The target is Carrier domain-containing protein from Pseudomonadota, possibly a single domain of it.

Target sequence: MQLNFENLRPQIAKALDIDPADLEPTTILSGNEKWDSFAVLSVVALVTEHTGKQLTLPDVAKLGAVSDLVGLVQKLKGN

Starting antibody Fv, numbered sequentially along each chain: VH: EVQLVQSGAEVKKPGSSVKVSCKASGYTFTSHIMHWVRQAPGQGLEWIGYIRPKNGNTKYAQKFQGRVTLTSDKSTSTAYMELSSLRSEDTAVYYCARLDPKTLGLDVWGQGTTVTVSS VL: DIQMTQSPSSLSASVGDRVTITCRASEHGDYYLSWYQQKPGKVPKLLIYNVDSLEEGVPSRFSGSGSGTDFTLTISSLQPEDVATYYCQHTLNLILTFGQGTRLEIK

This is the structural model for those sequences.
């Protein structure tokens, strides 16, 4: 599976509890009221699932928008 | 100050149900998953399940599936655990504990609620 | 089911000793591993999160390490107030699993 926004959209939308169709690369993560501890944990689990690598807490803190998450997944997978 | 304050001790007969409350204060209730954990006398910590207060989603440990119900009330910042068909082995201290998004650990615990099941 | 096995189940050590407690997961672990301290008659307290990070207010004599399925809690110089039961806790697929606990006493 290609690790791009469209392929990650369903999982990211589920973490945020929003309709996948409403998810955009610019959708806010950190600072969004939907960014609860479930969303954080779900995103961390998603990254481990797709890359086999763990996010650091500083990496989580830098996730401002969905595009940041997608880029981080791609970076960790490609090394 | 962040606090989780639980309801008082309960003495129950086998076959009955118990509902324990956990009132949160000092933080935004919907920002944290609430976990429930129990500890039988002289035993270790046993995870029961969680509730996501934001939308009511739950997950239960397999052992408790069918007997436990987790709910919450956003308007009172209160989480609830109901355990039915009680048995003597359900005698334990029941804790609520929140999952911190910054540490991904259970950083705040309620004081515990002792539930005693005896005939 | 995921199993977390702690070693030893109990130990007794002298003030000033270096103490090591280990935790093994039955499946490939992740970095969500936490350690909790429960002093007699008290509620559990978060000690270490994310394998090796100290929770605020935790003394620097505590440290965590490990990866994969094997994790360690170390107390570099045991103090009398460290008498407690220590639990590791793993999260996988949003399911929490605790180790059975390690009871630490002073000789």
């Amino acid at each position: 599976m290609q690790l791009n926004f469209e392929n990650l959209r369903p999982q990211i939308a589920k973490a945020l509890d929003i309709d996948p169709a409403d998810l955009e690369p610019t959708t806010i993560l950190s600072g969004n009221e939907k960014w609860d501890s479930f969303a954080v944990l779900s995103v961390v689990a998603l990254v481990t699932e797709h890359t086999g690598k763990q996010l650091t807490l500083p990496d989580v803190a830098k996730l401002g928008a969905v595009s940041d998450l997608v880029g981080l997944v791609q970076k960790l997978k490609g090394n | 100050e962040v606090q989780l304050v639980q309801s008082g001790a309960e003495v129950k007969k086998p076959g009955s149900s118990v509902k324990v409350s956990c009132k949160a204060s000092g933080y935004t209730f919907t920002s944290h998953i609430m976990h429930w954990v129990r500890q039988a006398p002289g035993q270790g910590l046993e995870w029961i399940g969680y509730i996501r207060p934001k939308n009511g989603n739950t997950k239960y440990a397999q052992k408790f599936q069918g007997r436990v119900t987790l709910t919450s009330d956003k308007s009172t910042s209160t989480a609830y655990m109901e355990l039915s068909s009680l048995r003597s082995e359900d005698t334990a201290v029941y804790y609520c504990a929140r999952l911190d998004p910054k540490t991904l650990g259970l950083d705040v615990w309620g004081q515990g609620t002792t539930v005693t099941v005896s005939s | 089911d995921i199993q977390m096995t702690q070693s030893p189940s109990s130990l007794s050590a002298s003030v000033g000793d270096r103490v090591t407690i280990t935790c093994r997961a039955s499946e490939h672990g992740d970095y969500y591993l936490s350690w909790y301290q429960q002093k007699p008659g008290k509620v559990p307290k978060l000690l270490i999160y994310n394998v090796d990070s100290l929770e605020e207010g935790v003394p620097s004599r505590f440290s965590g390490s490990g990866s994969g399925t094997d994790f360690t809690l170390t107390i570099s110089s045991l103090q009398p107030e460290d008498v407690a039961t220590y639990y590791c806790q793993h999260t996988l697929n949003l399911i929490l699993t605790f180790g059975q606990g390690t009871r630490l006493e002073i000789k």

All structures and binding outcomes here are computed predictions, not measurements.

## Round 1: VH P101S/VL Y32F

If we introduce VH P101S/VL Y32F, we can expect looser binding. In CDR-H3, VH Ser101 rests against target Ser37 as the proline does. In CDR-L1, VL Tyr32 has no consistent partner, whereas phenylalanine meets target Val44 and Leu57. VH Lys54 also gains a hydrogen bond to the backbone of target Lys34. These gains do not explain the decline, and the starting design remains the parent sequence, to which new mutations are applied.

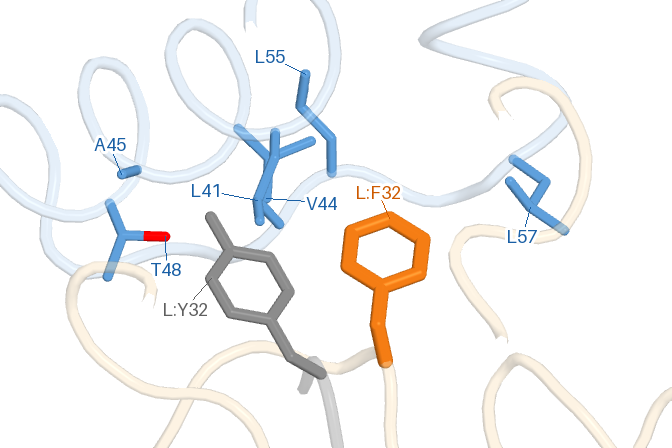
VL Y32F near target Val44 and Leu57, with the old side chain gray, the new one orange and target residues blue. Here and below, any dashes link polar atoms that lie close in one sampled model; the text counts only contacts that most of the models share.

## Round 2: VH N55V/VL L94W

The predicted consequence of VH N55V/VL L94W is weakened binding. In CDR-H2, valine still touches target Asp17 but cannot reproduce the hydrogen bond made by VH Asn55. In CDR-L3, tryptophan keeps the leucine's contacts with target Phe38 and Leu41 and adds Ser42, while VL Tyr32 engages target Leu55 and Leu57. The lost bond or the bulky ring could be responsible, and neither mutation is kept.

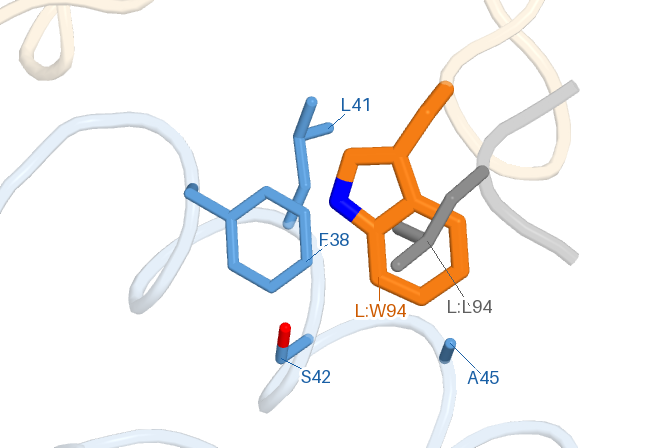
VL L94W beside target Phe38, Leu41 and Ser42.

## Round 3: VH D100G/VL Y32N

With VH D100G/VL Y32N, predicted binding deteriorates sharply against the parent sequence. Beforehand, VH Asp100 only grazes target Ser37, and VL Tyr32 makes no lasting contact. The variant cannot be placed reliably on the target, so its contacts are unknown. Glycine may make CDR-H3 too flexible, although the pair does not isolate that effect. Both mutations are dropped.

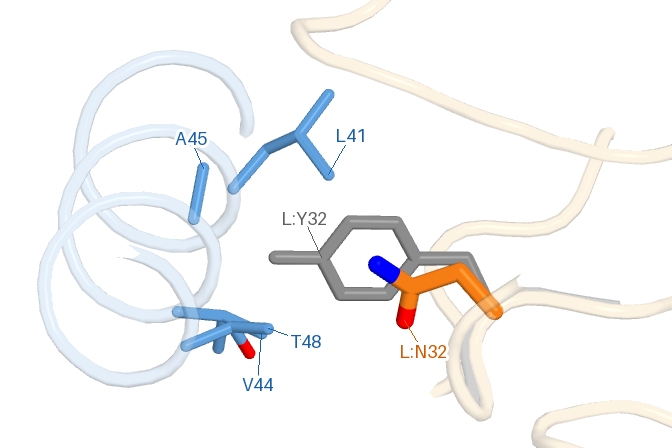
VL Y32N, laid onto the parent's pose, near target Leu41, Val44 and Thr48.

## Round 4: VH R52S

In this model, VH R52S appears to leave the antibody far worse at binding the target. VH Arg52, in CDR-H2, forms a salt bridge with target Asp36, hydrogen bonds to the backbone of target Ala15 and lies against target Phe38. The variant has no dependable pose, plausibly because serine lacks the reach and the charged guanidinium group that serve these partners. Arginine stays.

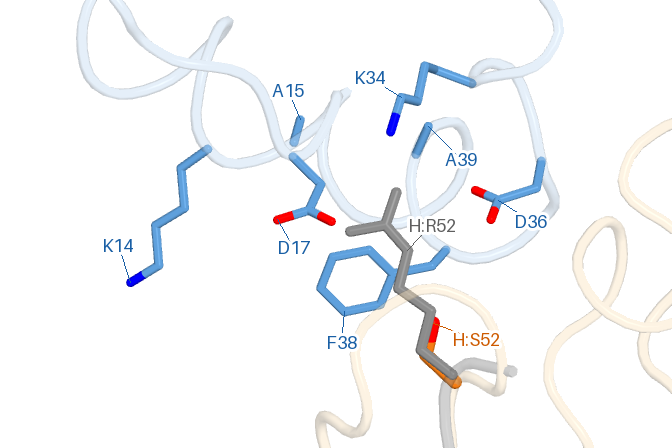
VH R52S among target Ala15, Asp36 and Phe38.

## Round 5: VH I33L

If we introduce VH I33L, the prediction is tighter binding. This CDR-H1 position retains its backbone hydrogen bond to target Ser37 and its contact with Phe38, while giving up packing against Ser37. No added contact explains the gain; perhaps a side chain without isoleucine's branch near the backbone fits more comfortably against the target helix. VH Leu33 enters the parent sequence.

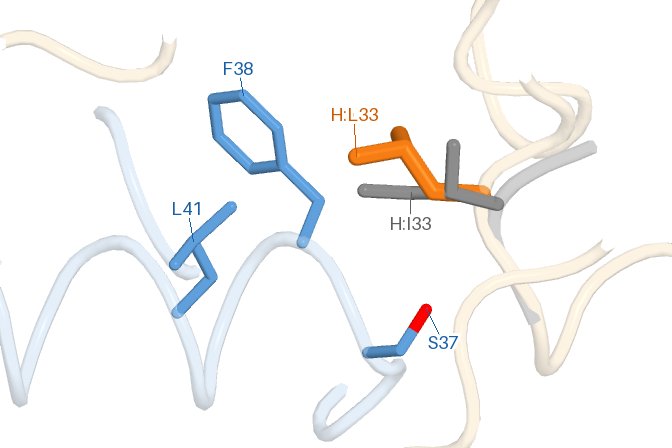
VH I33L beside target Ser37, Phe38 and Leu41.

## Round 6: VH K54R/VL Y32G

The computed consequence of VH K54R/VL Y32G is strengthened binding. In CDR-H2, arginine lies against target Lys34 just as lysine does. VL Tyr32, which in the current parent touches target Gln54 and hydrogen bonds to its backbone, gives way to a glycine that scarcely reaches it. The ring thus seems dispensable, but the contacts do not reveal which mutation helps. Both are carried forward.

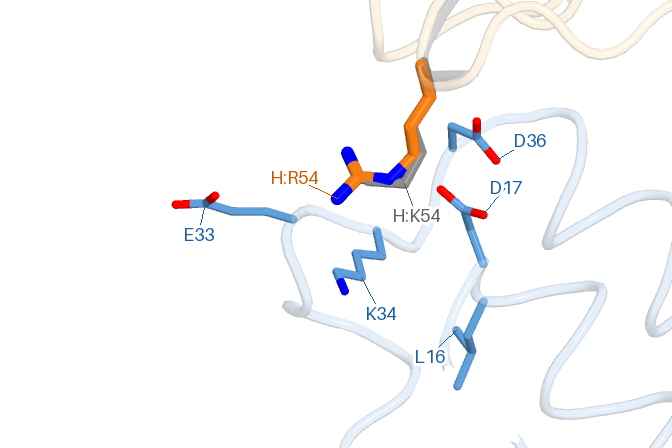
VH K54R near target Glu33, Lys34 and Asp36.

## Round 7: VH N57E

With VH N57E, modelled binding holds about steady against the parent sequence. VH Asn57 in CDR-H2 has no regular partner, whereas glutamate forms a salt bridge with target Lys14 and touches Phe38. VL Thr91 also settles against target Leu41. The cost of stripping water from the charged groups may cancel their attraction. The mutation is not adopted.

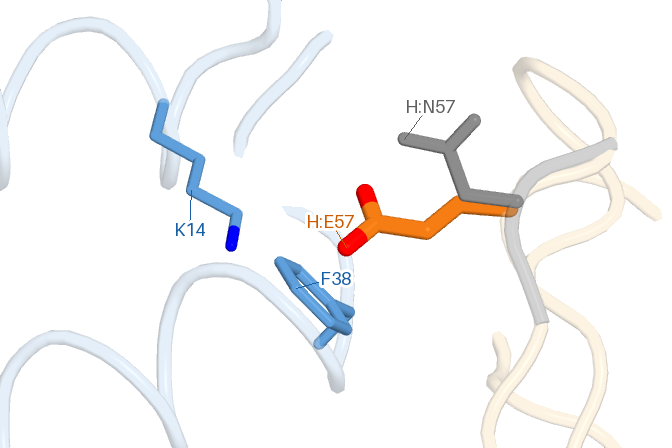
VH N57E with target Lys14 and Phe38.

## Round 8: VH L104P

In this model, VH L104P appears to make the antibody much worse at binding. The CDR-H3 leucine covers target Val40, Leu41 and Val44, a hydrophobic patch on a helix. Proline keeps target Leu41 and reaches Leu57 but abandons the valines, and VL Tyr49 loses target Leu57. A new salt bridge from VH Arg54 to target Asp36 does not compensate. The compact ring probably covers the patch poorly and may distort the loop, so leucine stays.

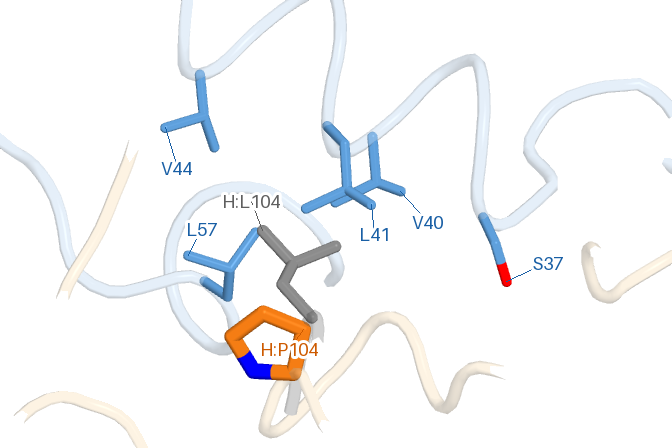
VH L104P with target Val40, Leu41, Val44 and Leu57.

## Round 9: VH P101K/VL T91I

If we introduce VH P101K/VL T91I, we can expect roughly steady binding. Lysine preserves the proline's contact with target Ser37, adds Asp36 and hydrogen bonds to the backbone of target Trp35. In CDR-L3, isoleucine presses against target Leu41, which threonine only brushes. These additions may be offset by the loss of proline's rigidity. The parent sequence is unchanged.

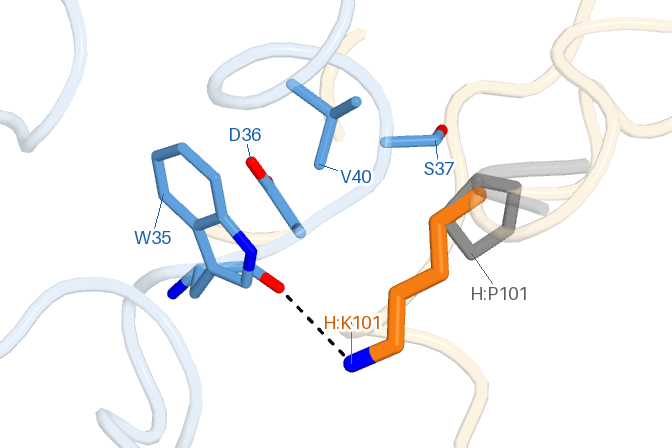
VH P101K beside target Trp35, Asp36 and Ser37.

## Round 10: VH H32Q

The predicted consequence of VH H32Q is weakened binding. At this CDR-H1 position, histidine and glutamine alike only skim target Asp36 and Ser37. Elsewhere, VH Arg54 gains a salt bridge with target Asp36, and VH Pro101 meets target Val40. The contacts leave the loss unexplained, though histidine may help shape its own loop. It is retained.

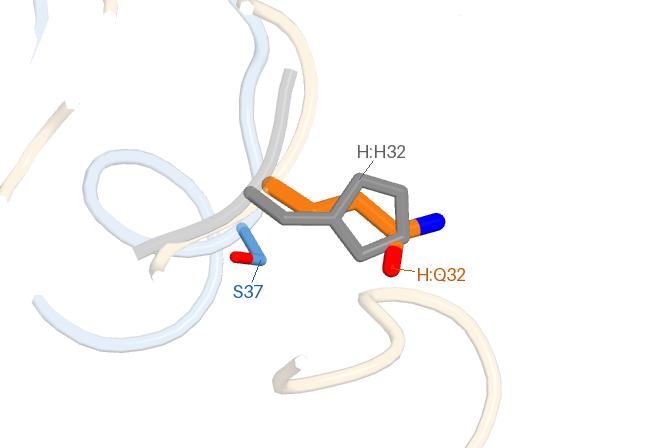
VH H32Q near target Ser37.

## Round 11: VH P101F

With VH P101F, computed binding deteriorates relative to the parent sequence. Phenylalanine touches target Ser37, as proline does, and finds no further partner despite its size. Because this mutation stands alone, it suggests that proline contributes something besides contact, perhaps by restraining the CDR-H3 backbone. Proline stays.

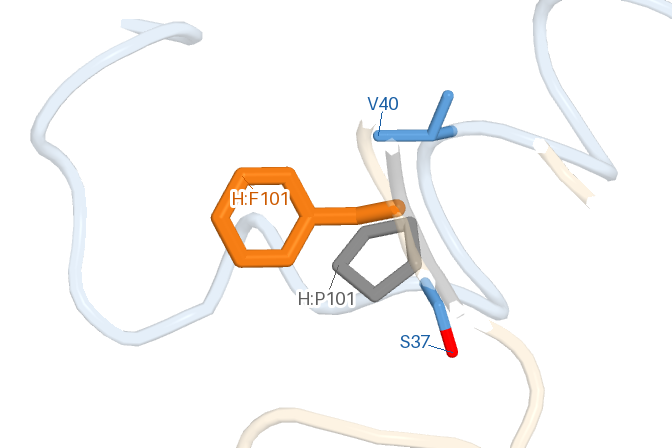
VH P101F beside target Ser37 and Val40.

## Round 12: VH N55D/P101A

In this model, VH N55D/P101A appears to leave the antibody worse at binding. VH Asp55 still touches target Asp17, but a hydrogen bond is replaced by neighboring negative charges. Alanine keeps the contact with target Ser37, and VH Arg54 gains a salt bridge to target Asp36. Repulsion and a more flexible CDR-H3 could both contribute, and the pair is set aside.

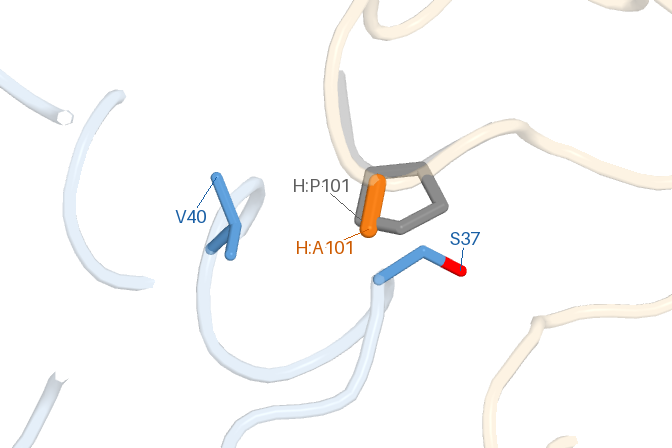
VH P101A near target Ser37 and Val40.

## Round 13: VH N55H/VL D30E

If we introduce VH N55H/VL D30E, the prediction is much looser binding. Histidine touches target Asp17 without the asparagine's hydrogen bond, and VH Arg52 shifts its hydrogen bond from the backbone of target Ala15 to that of Lys34. In CDR-L1, glutamate preserves the aspartate's contact with target Ala45 and its backbone hydrogen bond to target Thr48. The disturbance in CDR-H2 seems the likelier cause, though it is not tested separately. Neither mutation is kept.

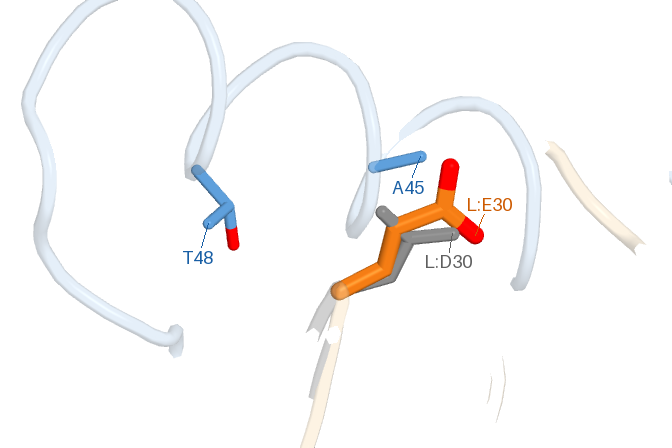
VL D30E beside target Ala45 and Thr48.

## Round 14: VL L94T

The modelled consequence of VL L94T is essentially preserved binding. Leucine touches target Phe38 and Leu41, whereas the smaller threonine reaches only Leu41. The lost contact may matter little because VH residues also cover target Phe38. The parent sequence keeps leucine.

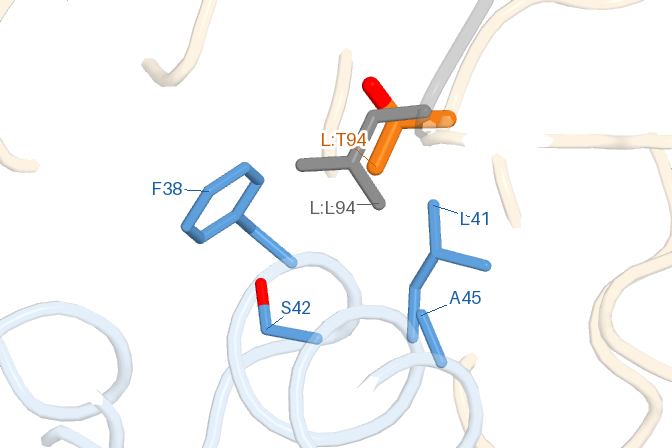
VL L94T near target Phe38 and Leu41.

## Round 15: VH L33M/VL G29S

With VH L33M/VL G29S, predicted binding improves over the parent sequence. Methionine keeps the backbone hydrogen bond to target Ser37 and extends the packing from Phe38 alone to Ser37 and Leu41, as suits a flexible, unbranched side chain. In CDR-L1, serine retains the glycine's backbone hydrogen bond to target Gln54 and also bonds to it through its hydroxyl. VL Thr91 gains contact with target Leu41. Either mutation or both may supply the benefit, and both are carried forward.

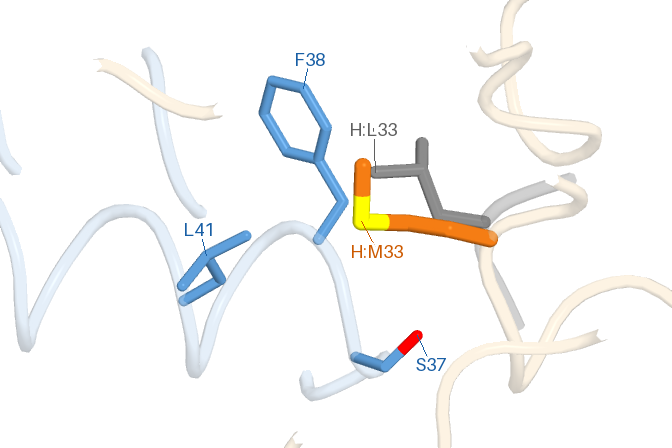
VH L33M with target Ser37, Phe38 and Leu41.

## Round 16: VH S31D/R52K

In this model, VH S31D/R52K appears to leave the antibody far worse at binding. In the parent, VH Ser31 of CDR-H1 bonds backbone to backbone with target Ser37, and VH Arg52 engages target Ala15, Asp36 and Phe38. No trustworthy pose emerges for the variant. Lysine keeps the charge but may miss arginine's hydrogen-bonding geometry, while the new aspartate could be repelled by target Asp36. Both are discarded.

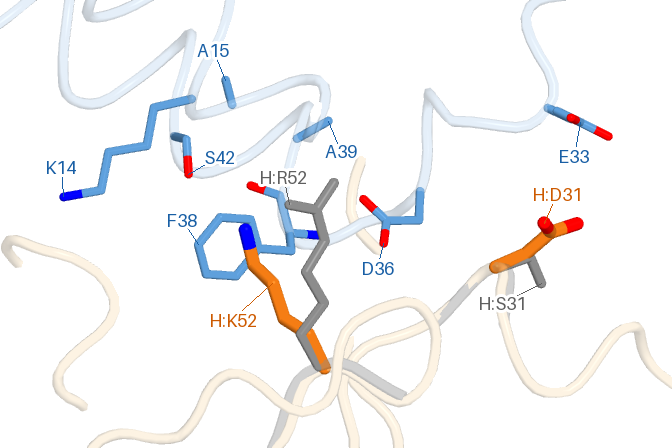
VH S31D/R52K, laid onto the parent's pose, near target Ala15, Asp36 and Phe38.

## Round 17: VH N55D/VL D30N

If we introduce VH N55D/VL D30N, we can expect looser binding. VH Asp55 again trades a hydrogen bond for a like charge beside target Asp17, while VL Asn30 preserves the contacts with target Ala45 and Thr48. In CDR-H3, VH Leu99 loses target Leu41 and VH Leu104 loses target Val44. Repulsion is a plausible cause, although VH N55D is never tested alone. The parent sequence stands.

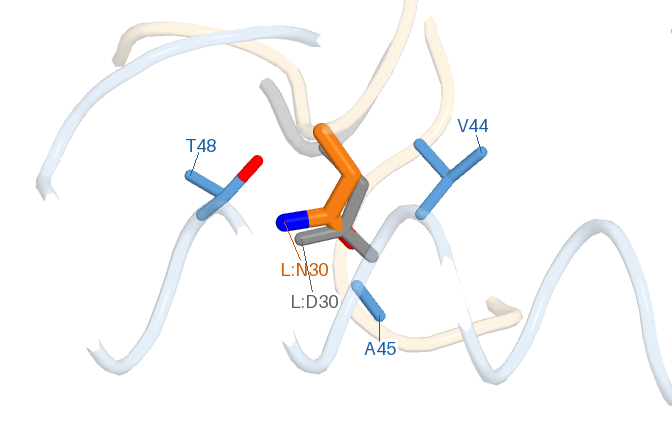
VL D30N near target Val44, Ala45 and Thr48.

## The resulting design

The best design comes from round 15 and carries VH I33M/K54R and VL G29S/Y32G. It is predicted to bind far better than the starting antibody, and its interface is modelled with confidence.

Final sequence: VH: EVQLVQSGAEVKKPGSSVKVSCKASGYTFTSHMMHWVRQAPGQGLEWIGYIRPRNGNTKYAQKFQGRVTLTSDKSTSTAYMELSSLRSEDTAVYYCARLDPKTLGLDVWGQGTTVTVSS VL: DIQMTQSPSSLSASVGDRVTITCRASEHSDYGLSWYQQKPGKVPKLLIYNVDSLEEGVPSRFSGSGSGTDFTLTISSLQPEDVATYYCQHTLNLILTFGQGTRLEIK

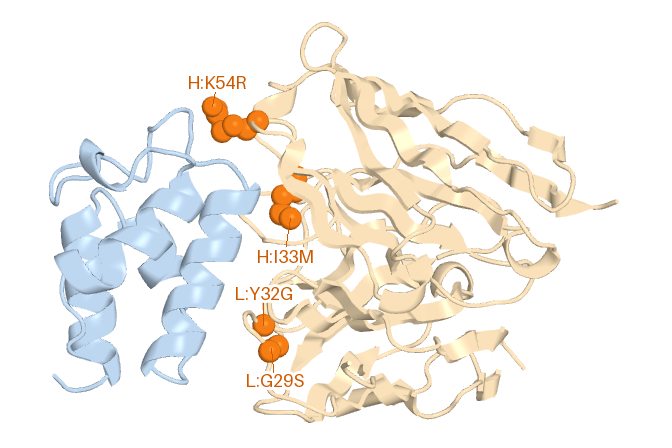
The whole final complex, with the target pale blue, the antibody pale orange and side chains that differ from the start as orange spheres.

## What the target asks of a binder

The predictions favor hydrophobic cover along the target helix bearing Phe38, Val40, Leu41 and Val44. VH Leu104 and a leucine or methionine at VH position 33 provide it, supported by VH Tyr50, VH Leu99, VL Tyr31 and VL position 94, where leucine and threonine serve about equally. Backbone hydrogen bonds from VH positions 31, 33 and 99 hold target Ser37.

Around this core, the favored side chains are polar and specific: VH Arg52 for target Asp36 and the Ala15 backbone, and probably the neutral amide of VH Asn55 for target Asp17. VH Arg54 by target Glu33 and Lys34, VL Ser29 by target Gln54, and VL Gly32 also fit, although each is supported only as part of a pair.

The predictions argue against shortening VH Arg52, placing proline at VH position 104 or, less directly, setting a negative charge beside target Asp17. They also counsel care with VH His32, Pro101 and possibly Asp100, which touch the target only lightly but may shape the binding loops.